User: Which surface of the general secretion pathway protein GspF does this 70-residue minibinder cover?

Target sequence: MRRARTVEEYVAWMKDALYEVEDMRASIEYDEEGMGATKPFIEEIESSLKNVFKQMESGEYCWNTGDLSYISVIRELDESVVPFRQLLIRINDTHKNGLETEEE

Starting binder: MSEEEEIQEHVRRMRGILLRNVPSEGRARKILRRAEAYLRAGFEEDAWAYVQRKAEAGREETRRAQRSVN

A model of the two together, with the target as the first chain:
Amino acid sequence: MRRARTVEEYVAWMKDALYEVEDMRASIEYDEEGMGATKPFIEEIESSLKNVFKQMESGEYCWNTGDLSYISVIRELDESVVPFRQLLIRINDTHKNGLETEEE
Amino acid sequence: MSEEEEIQEHVRRMRGILLRNVPSEGRARKILRRAEAYLRAGFEEDAWAYVQRKAEAGREETRRAQRSVN
């Protein structure tokens, strides 16, 4: 599993993840009766991603720290519930370890 | 505290700052090696100024990328 190679790629992955989360939340609100118990978890993932963007804008974002807050949430969800689970994991790996370098 | 211990304490603090702010670990390690060279040459103030400039540049890179991706 590879980490992002540029900050722009990392941010693009986060924007893709946010799009998927917002799409899922809208589907739950529109016509997904069986998804009601999932809604608070989806909203928490959304909030976590948006908070990262706020921290980047303010200069408070820190690379190479512990897991992003949504990791504990996706750990509790069945993997069939979050089809973009691998994207979220790759984002977290990049957060924790920095950009993938091609230098030795 | 010995001179070596003092240098290593500075290096430890600088490493934390660089890893939190410089997006690439490889770049952070290069910066740290140069900062350590300044420390060992007796240029402590220059070493810290260098580290702070690189940390700020990393924060700016992150903010710029966040702003540029639609």

Advisor: It covers a patch of helices and loops. The binder's third helix lies against target Val7, Glu8, Met56 and Glu57, while the end of its first helix and the following loop meet target Cys62, Trp63, Asn64 and Leu99. All structures and binding effects here are computed, not measured. Each candidate is built on the best design so far, the incumbent, and compared with it.

User: Binder His10, in helix 1, has no steady contact with GspF. After His10 to Asn, does the binder bind more or less avidly?

Advisor: Apparently neither; predicted binding looks unchanged. Asn makes no steady contact either, which probably explains it. The starting design remains the incumbent.

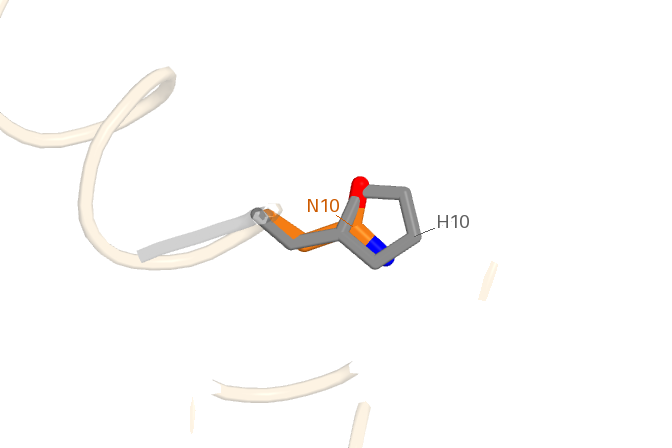
His10 to Asn, with the old side chain gray and the new one orange; target residues, blue in close-ups, are too distant to be drawn. Dashes in these pictures mark polar contacts in a single prediction; some don't hold up in repeat predictions, and the text doesn't count them.

User: Binder Glu25, in helix 2, only grazes target Asn97. How would you classify Glu25 to Lys?

Advisor: Predicted binding is increased, and this candidate becomes the incumbent. Lys rests against target Asn64 and Asn97, so its longer side chain may help by spanning two parts of the site.

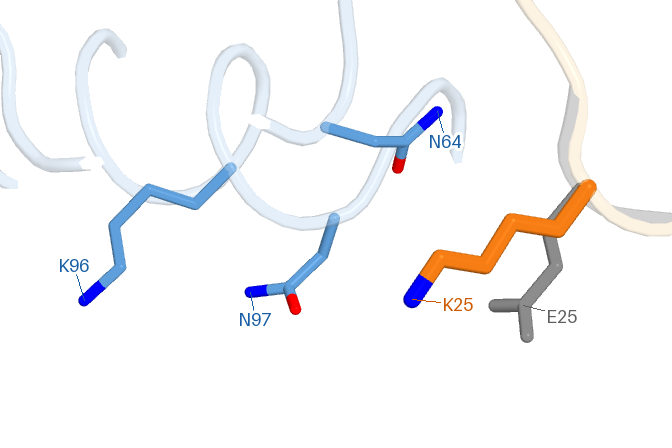
Glu25 to Lys, with target Asn64, Lys96 and Asn97.

User: Summarise the consequence of changing that Lys25 to Gln, together with Gln66 to Val in helix 3, where Gln lies against target Phe53 and Met56.

Advisor: Enhanced binding is predicted, and both mutations carry forward. Gln25 still touches target Asn64 and Asn97, and adds hydrogen bonds to Asn64 and the Asn97 backbone. An amide can both donate and accept hydrogen bonds, which plausibly suits these polar partners. Val66 sits against target Met56 and Glu57. This candidate cannot divide the credit between the mutations.

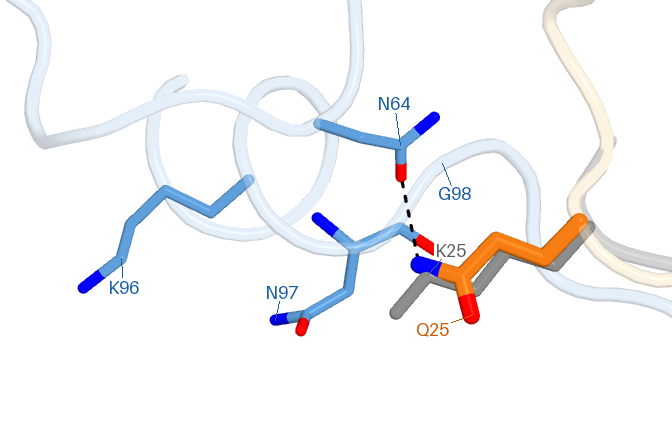
Lys25 to Gln, with target Asn64, Lys96, Asn97 and Gly98.

User: Binder Glu61, in helix 3, leans on target Val7. Is binding more or less avid after Glu61 to Phe?

Advisor: Far less avid, the prediction suggests, so Glu stays. Phe still touches Val7, while binder Lys30 loses its salt bridge to target Glu103. A rigid aromatic ring may fit here less well than a flexible, charged side chain, though the contacts hardly explain so large a drop.

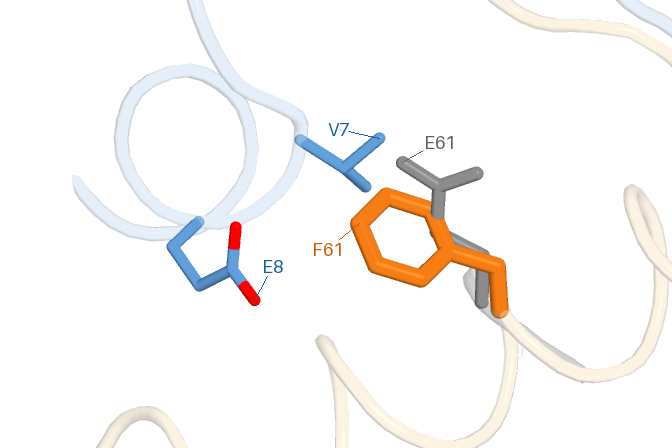
Glu61 to Phe, with target Val7 and Glu8.

User: Classify Leu19 to Met with Arg67 to Lys. In helix 1, Leu19 touches target Asn64 and hydrogen-bonds to it through the backbone; in helix 3, Arg67 forms a salt bridge with target Glu57.

Advisor: Essentially unchanged in the prediction, so the incumbent stands. Met19 retains only the backbone bond, and Lys67 has no steady partner. Neither lost contact appears essential.

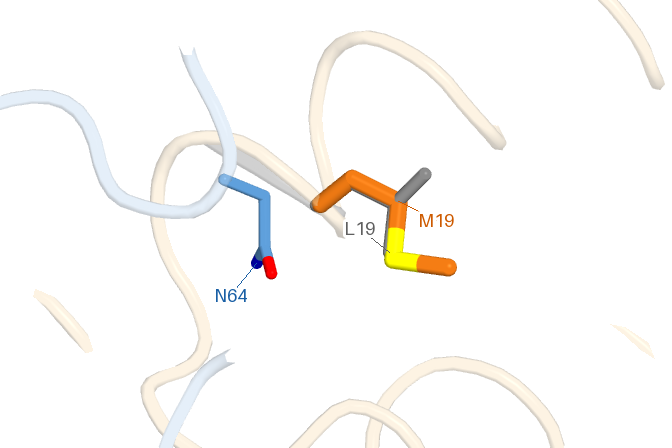
Leu19 to Met, with target Asn64.

User: What is the consequence of Val22 to Leu plus Arg29 to Gln? Val22, in the binder's loop, brushes target Trp63 and Asn64, while Arg29, in helix 2, has no lasting contact.

Advisor: Predicted binding is about the same, and neither is kept. Leu22 gains a backbone hydrogen bond to target Asn64, and Gln29 stays unengaged. Elsewhere, binder Val66 reaches target Phe53 and binder Lys30 loses its salt bridge. These shifts may cancel, or may each matter little.

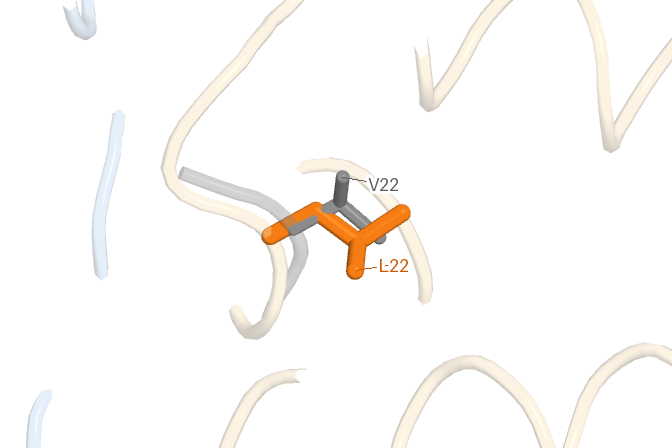
Val22 to Leu, with no target residue near enough to be drawn.

User: Does the binder hold more or less avidly after Arg67 to His, replacing the salt-bridge partner of target Glu57?

Advisor: Apparently neither, as modelled, so Arg stays. His touches Glu57 and hydrogen-bonds to it, while binder Val66 gains contact with target Phe53 and a backbone hydrogen bond to target Lys15. As with Lys at this position, the salt bridge seems dispensable.

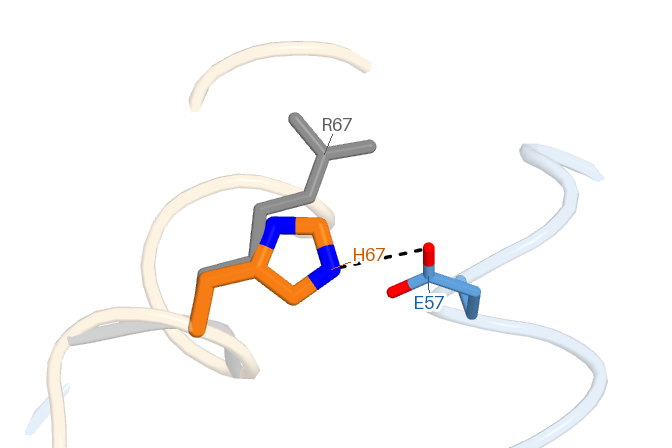
Arg67 to His, with target Glu57.

User: Binder Gln25 hydrogen-bonds to target Asn64 and the Asn97 backbone. Is binding increased, decreased or unchanged by Gln25 to Leu?

Advisor: Decreased, by prediction, and the incumbent keeps Gln. Leu only skims Asn97, and the binder's Lys30 salt bridge also goes. The likely cause is that a branched hydrocarbon cannot replace the amide's hydrogen bonds.

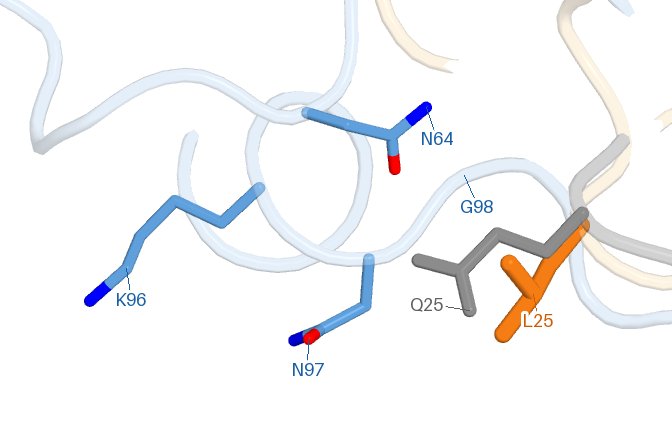
Gln25 to Leu, with target Asn64, Lys96, Asn97 and Gly98.

User: Summarise Pro23 to Val with Ser24 to Asn, both in the binder's loop. Pro23 nestles against target Val7, Trp63 and Leu99, with a backbone-to-backbone hydrogen bond to Leu99. Ser24 lightly touches target Leu99 and Thr101.

Advisor: Greatly reduced binding is predicted, and the pair is dropped. The binder can no longer be placed reliably on GspF, so new contacts cannot be described. Proline's ring may both fit this hydrophobic patch and hold the loop in shape, but the Ser24 mutation could share the blame.

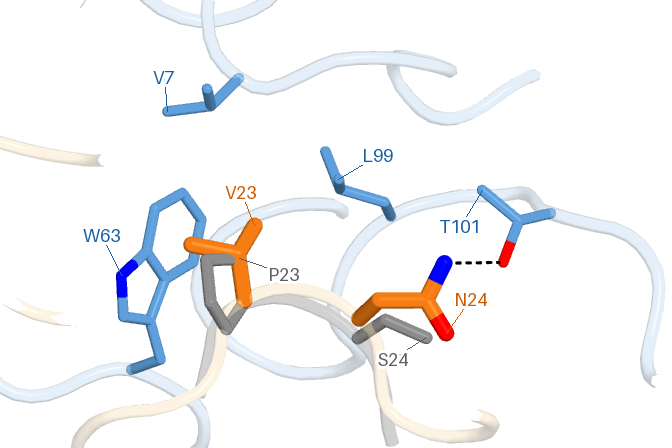
Pro23 to Val and Ser24 to Asn, with target Val7, Trp63, Leu99 and Thr101.

User: Binder Arg20, in helix 1, touches target Cys62, and its backbone hydrogen-bonds to that of target Trp63. More or less avid after Arg20 to Asn?

Advisor: Neither, it seems; computed binding is similar, and the incumbent stays. Asn preserves both interactions, although binder Val69 loses contact with target Glu8 and Ala12. The tolerance probably reflects a hydrogen bond that needs no particular side chain.

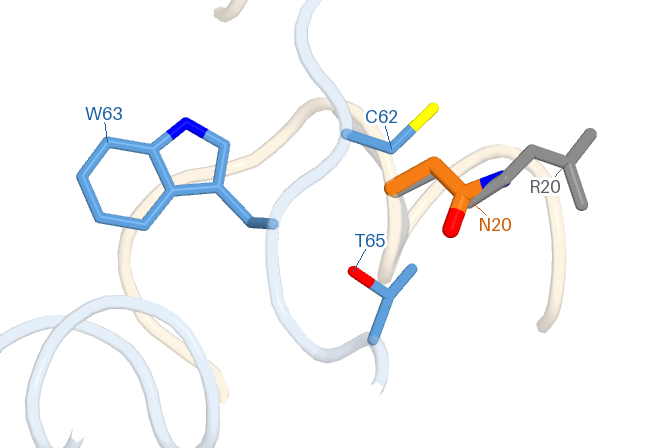
Arg20 to Asn, with target Cys62, Trp63 and Thr65.

User: Binder Ser68, in helix 3, just reaches target Glu8. Classify Ser68 to Lys.

Advisor: Predicted binding is effectively unchanged, so Ser remains. Lys forms a salt bridge with Glu8, while binder Val69 again parts from target Glu8 and Ala12. The gain may offset the loss, or competing water may make the charge pair worth little.

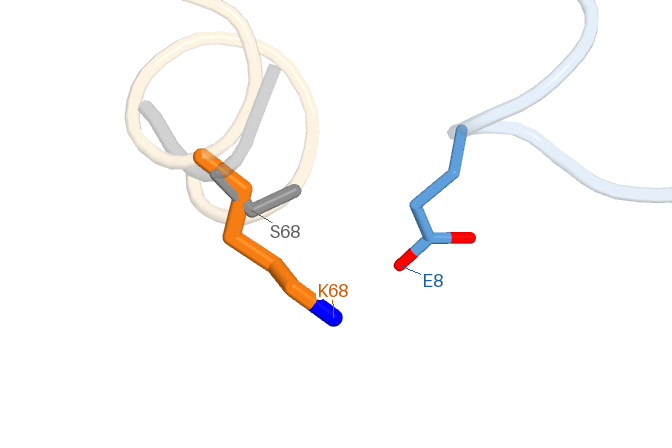
Ser68 to Lys, with target Glu8.

User: What follows from combining Gln25 to Leu with Arg63 to Ile? Gln25 bonds to target Asn64 and Asn97, and Arg63, in helix 3, rests on target Glu57.

Advisor: Reduced binding is expected, and neither is adopted. Leu25 again scarcely reaches Asn97, while Ile63 contacts target Gly59. Since Leu25 alone is also unfavourable, its missing hydrogen bonds could account for this; Ile63 does not rescue it.

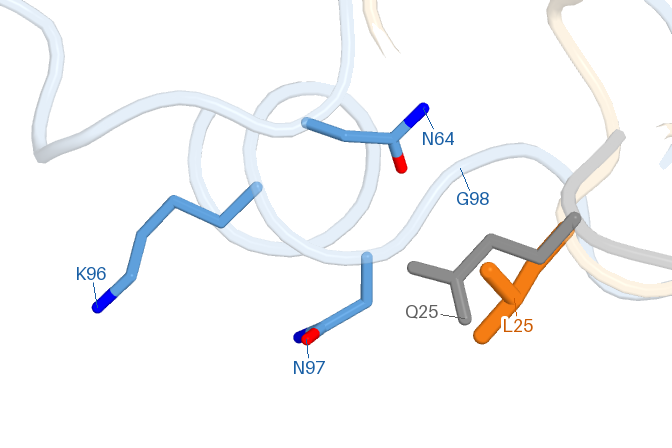
Gln25 to Leu, with target Asn64, Lys96, Asn97 and Gly98.

User: And with Gln25 to Phe, beside the same two target asparagines, is binding more or less avid?

Advisor: Less avid, according to the prediction, so Gln stays. Phe touches both asparagines without hydrogen-bonding to them. Binder Leu19 loses its backbone bond to target Asn64, and binder Thr62 gains contact with target Val7. Together with Leu, this suggests that polar bonding matters more here than hydrophobic bulk.

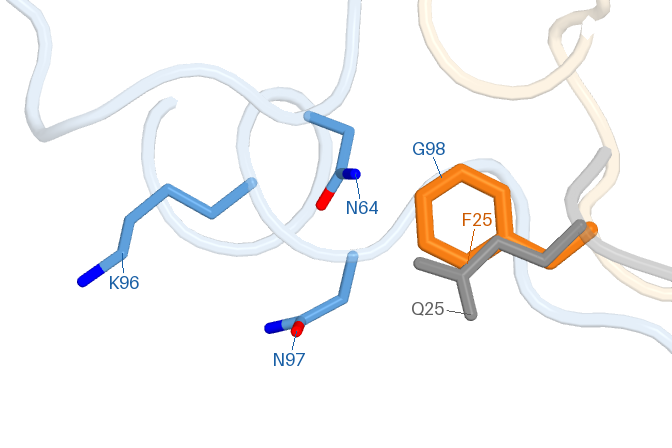
Gln25 to Phe, with target Asn64, Lys96, Asn97 and Gly98.

User: Classify Leu19 to Phe with Lys30 to Gly. Leu19 contacts target Asn64, and Lys30, in helix 2, pairs with target Glu103.

Advisor: About unchanged, as computed, and the incumbent holds. Phe19 keeps both the packing and the backbone bond with Asn64, while Gly30 has no steady contact. The Lys30 salt bridge therefore looks optional, and its loss is a weak explanation for the earlier drops.

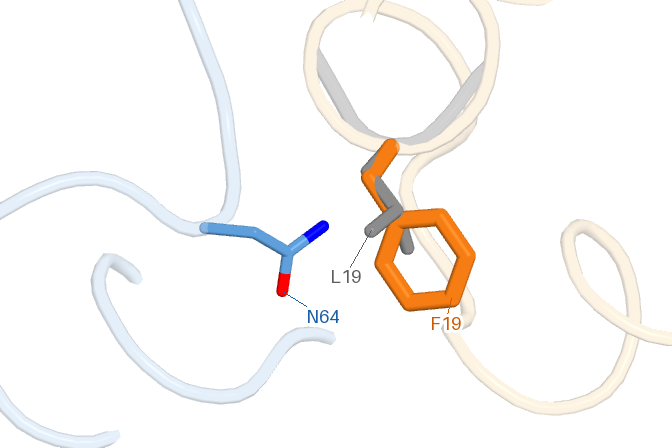
Leu19 to Phe, with target Asn64.

User: Summarise Thr62 to Phe with Asn70 to Trp. Thr62, in helix 3, touches target Met56 and hydrogen-bonds to target Trp63; Asn70, at the binder's end, hydrogen-bonds to target Lys15.

Advisor: Sharply reduced binding is predicted, so both are discarded. Phe62 contacts target Val7, Tyr10, Met56, Tyr61 and Trp63, and Trp70 lies on target Lys15 and Phe53, but both hydrogen bonds vanish. Binder Lys30 gains a salt bridge to target Glu104, while target Asn64 loses its contacts with binder Leu19 and its hydrogen bond with binder Gln25. The large rings may shift the binder out of position, though neither can be blamed alone.

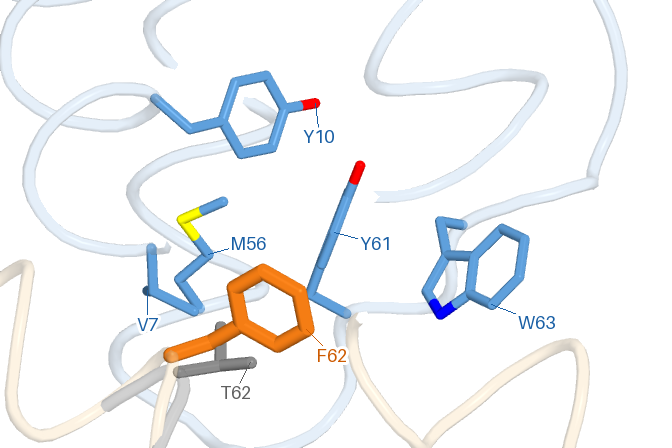
Thr62 to Phe, with target Val7, Tyr10, Met56, Tyr61 and Trp63.

User: Binder Arg20 meets target Cys62 and Trp63, and binder Pro23 meets target Val7, Trp63 and Leu99. More or less avid after Arg20 to Tyr and Pro23 to Leu?

Advisor: Much less avid in the prediction, and the incumbent is retained. No trustworthy bound arrangement emerges. Both candidates lacking Pro23 behave this way, and position 20 tolerates Asn, so losing proline is the likelier cause, although it is not isolated.

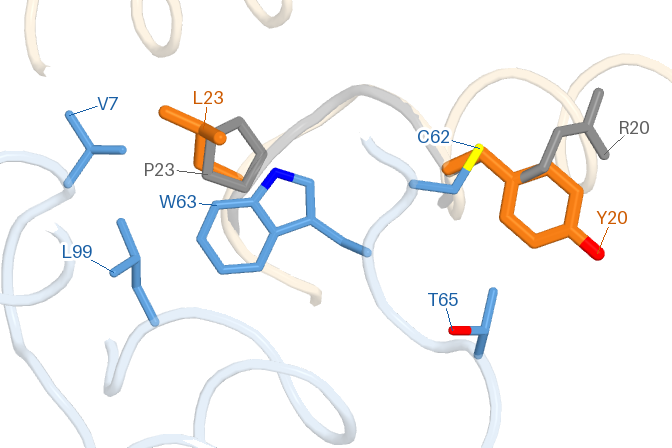
Pro23 to Leu and Arg20 to Tyr, with target Val7, Cys62, Trp63, Thr65 and Leu99.

User: Classify Lys30 to Asn with Glu61 to Tyr. Lys30 pairs with target Glu103, and Glu61 touches target Val7.

Advisor: Predicted binding is decreased, so neither carries forward. Asn30 has no steady partner. Tyr61 touches target Val7 and hydrogen-bonds to its backbone and to target Glu8, while binder Val69 loses target Ala12. Since Lys30 seems replaceable, suspicion falls on the ring at 61, whose new hydrogen bonds may soften the penalty seen with Phe.

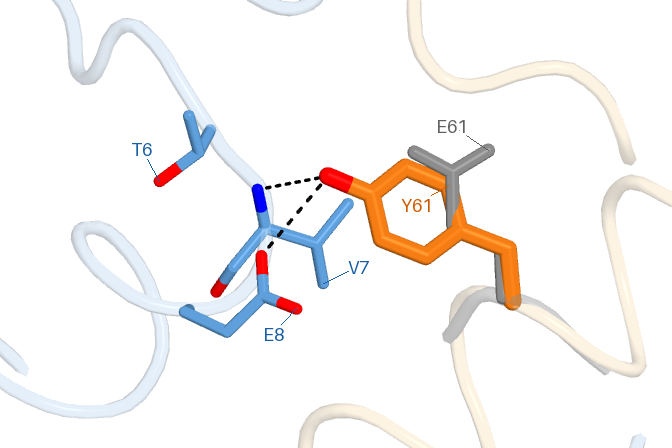
Glu61 to Tyr, with target Thr6, Val7 and Glu8.

User: Which design is best overall?

Advisor: The incumbent carrying Glu25 to Gln and Gln66 to Val. It is predicted to bind far better than the start, with a confidently modelled interface.

Its sequence: MSEEEEIQEHVRRMRGILLRNVPSQGRARKILRRAEAYLRAGFEEDAWAYVQRKAEAGREETRRAVRSVN

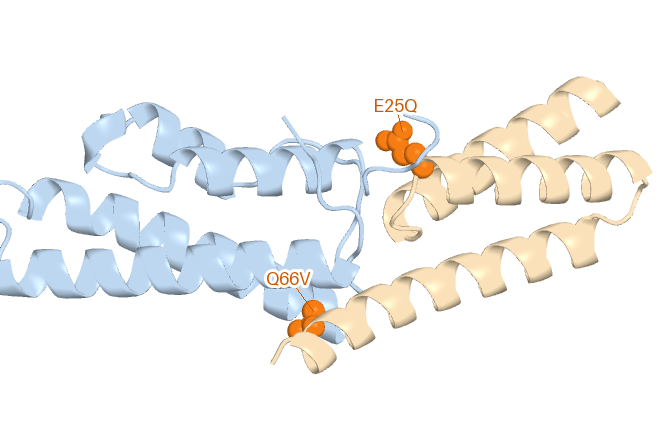
The whole final complex, with the target pale blue, the binder pale orange and the side chains that differ from the start as orange spheres.

User: What does this target want from a binder?

Advisor: The predictions favour a hydrogen-bonding side chain at binder position 25 that reaches target Asn64 and Asn97. Gln outperforms Leu and Phe, and Lys outperforms Glu. They also favour keeping the Pro23 loop against target Val7, Trp63 and Leu99, though that evidence comes from paired mutations.

Along binder helix 3, the favoured design has Glu61 beside target Val7, a small, polar Thr62 bonded to target Trp63, and compact valines at 66 and 69 against the target's helices, although neither valine's contribution is isolated. Binder positions 19 and 20 supply backbone hydrogen bonds and accept some side-chain variety, while salt bridges from 30, 67 and 68 appear to add little.

The predictions argue against aromatic rings at 61, hydrophobic replacements for Gln25, and large rings at 62 and 70 together, even when they touch more of the target.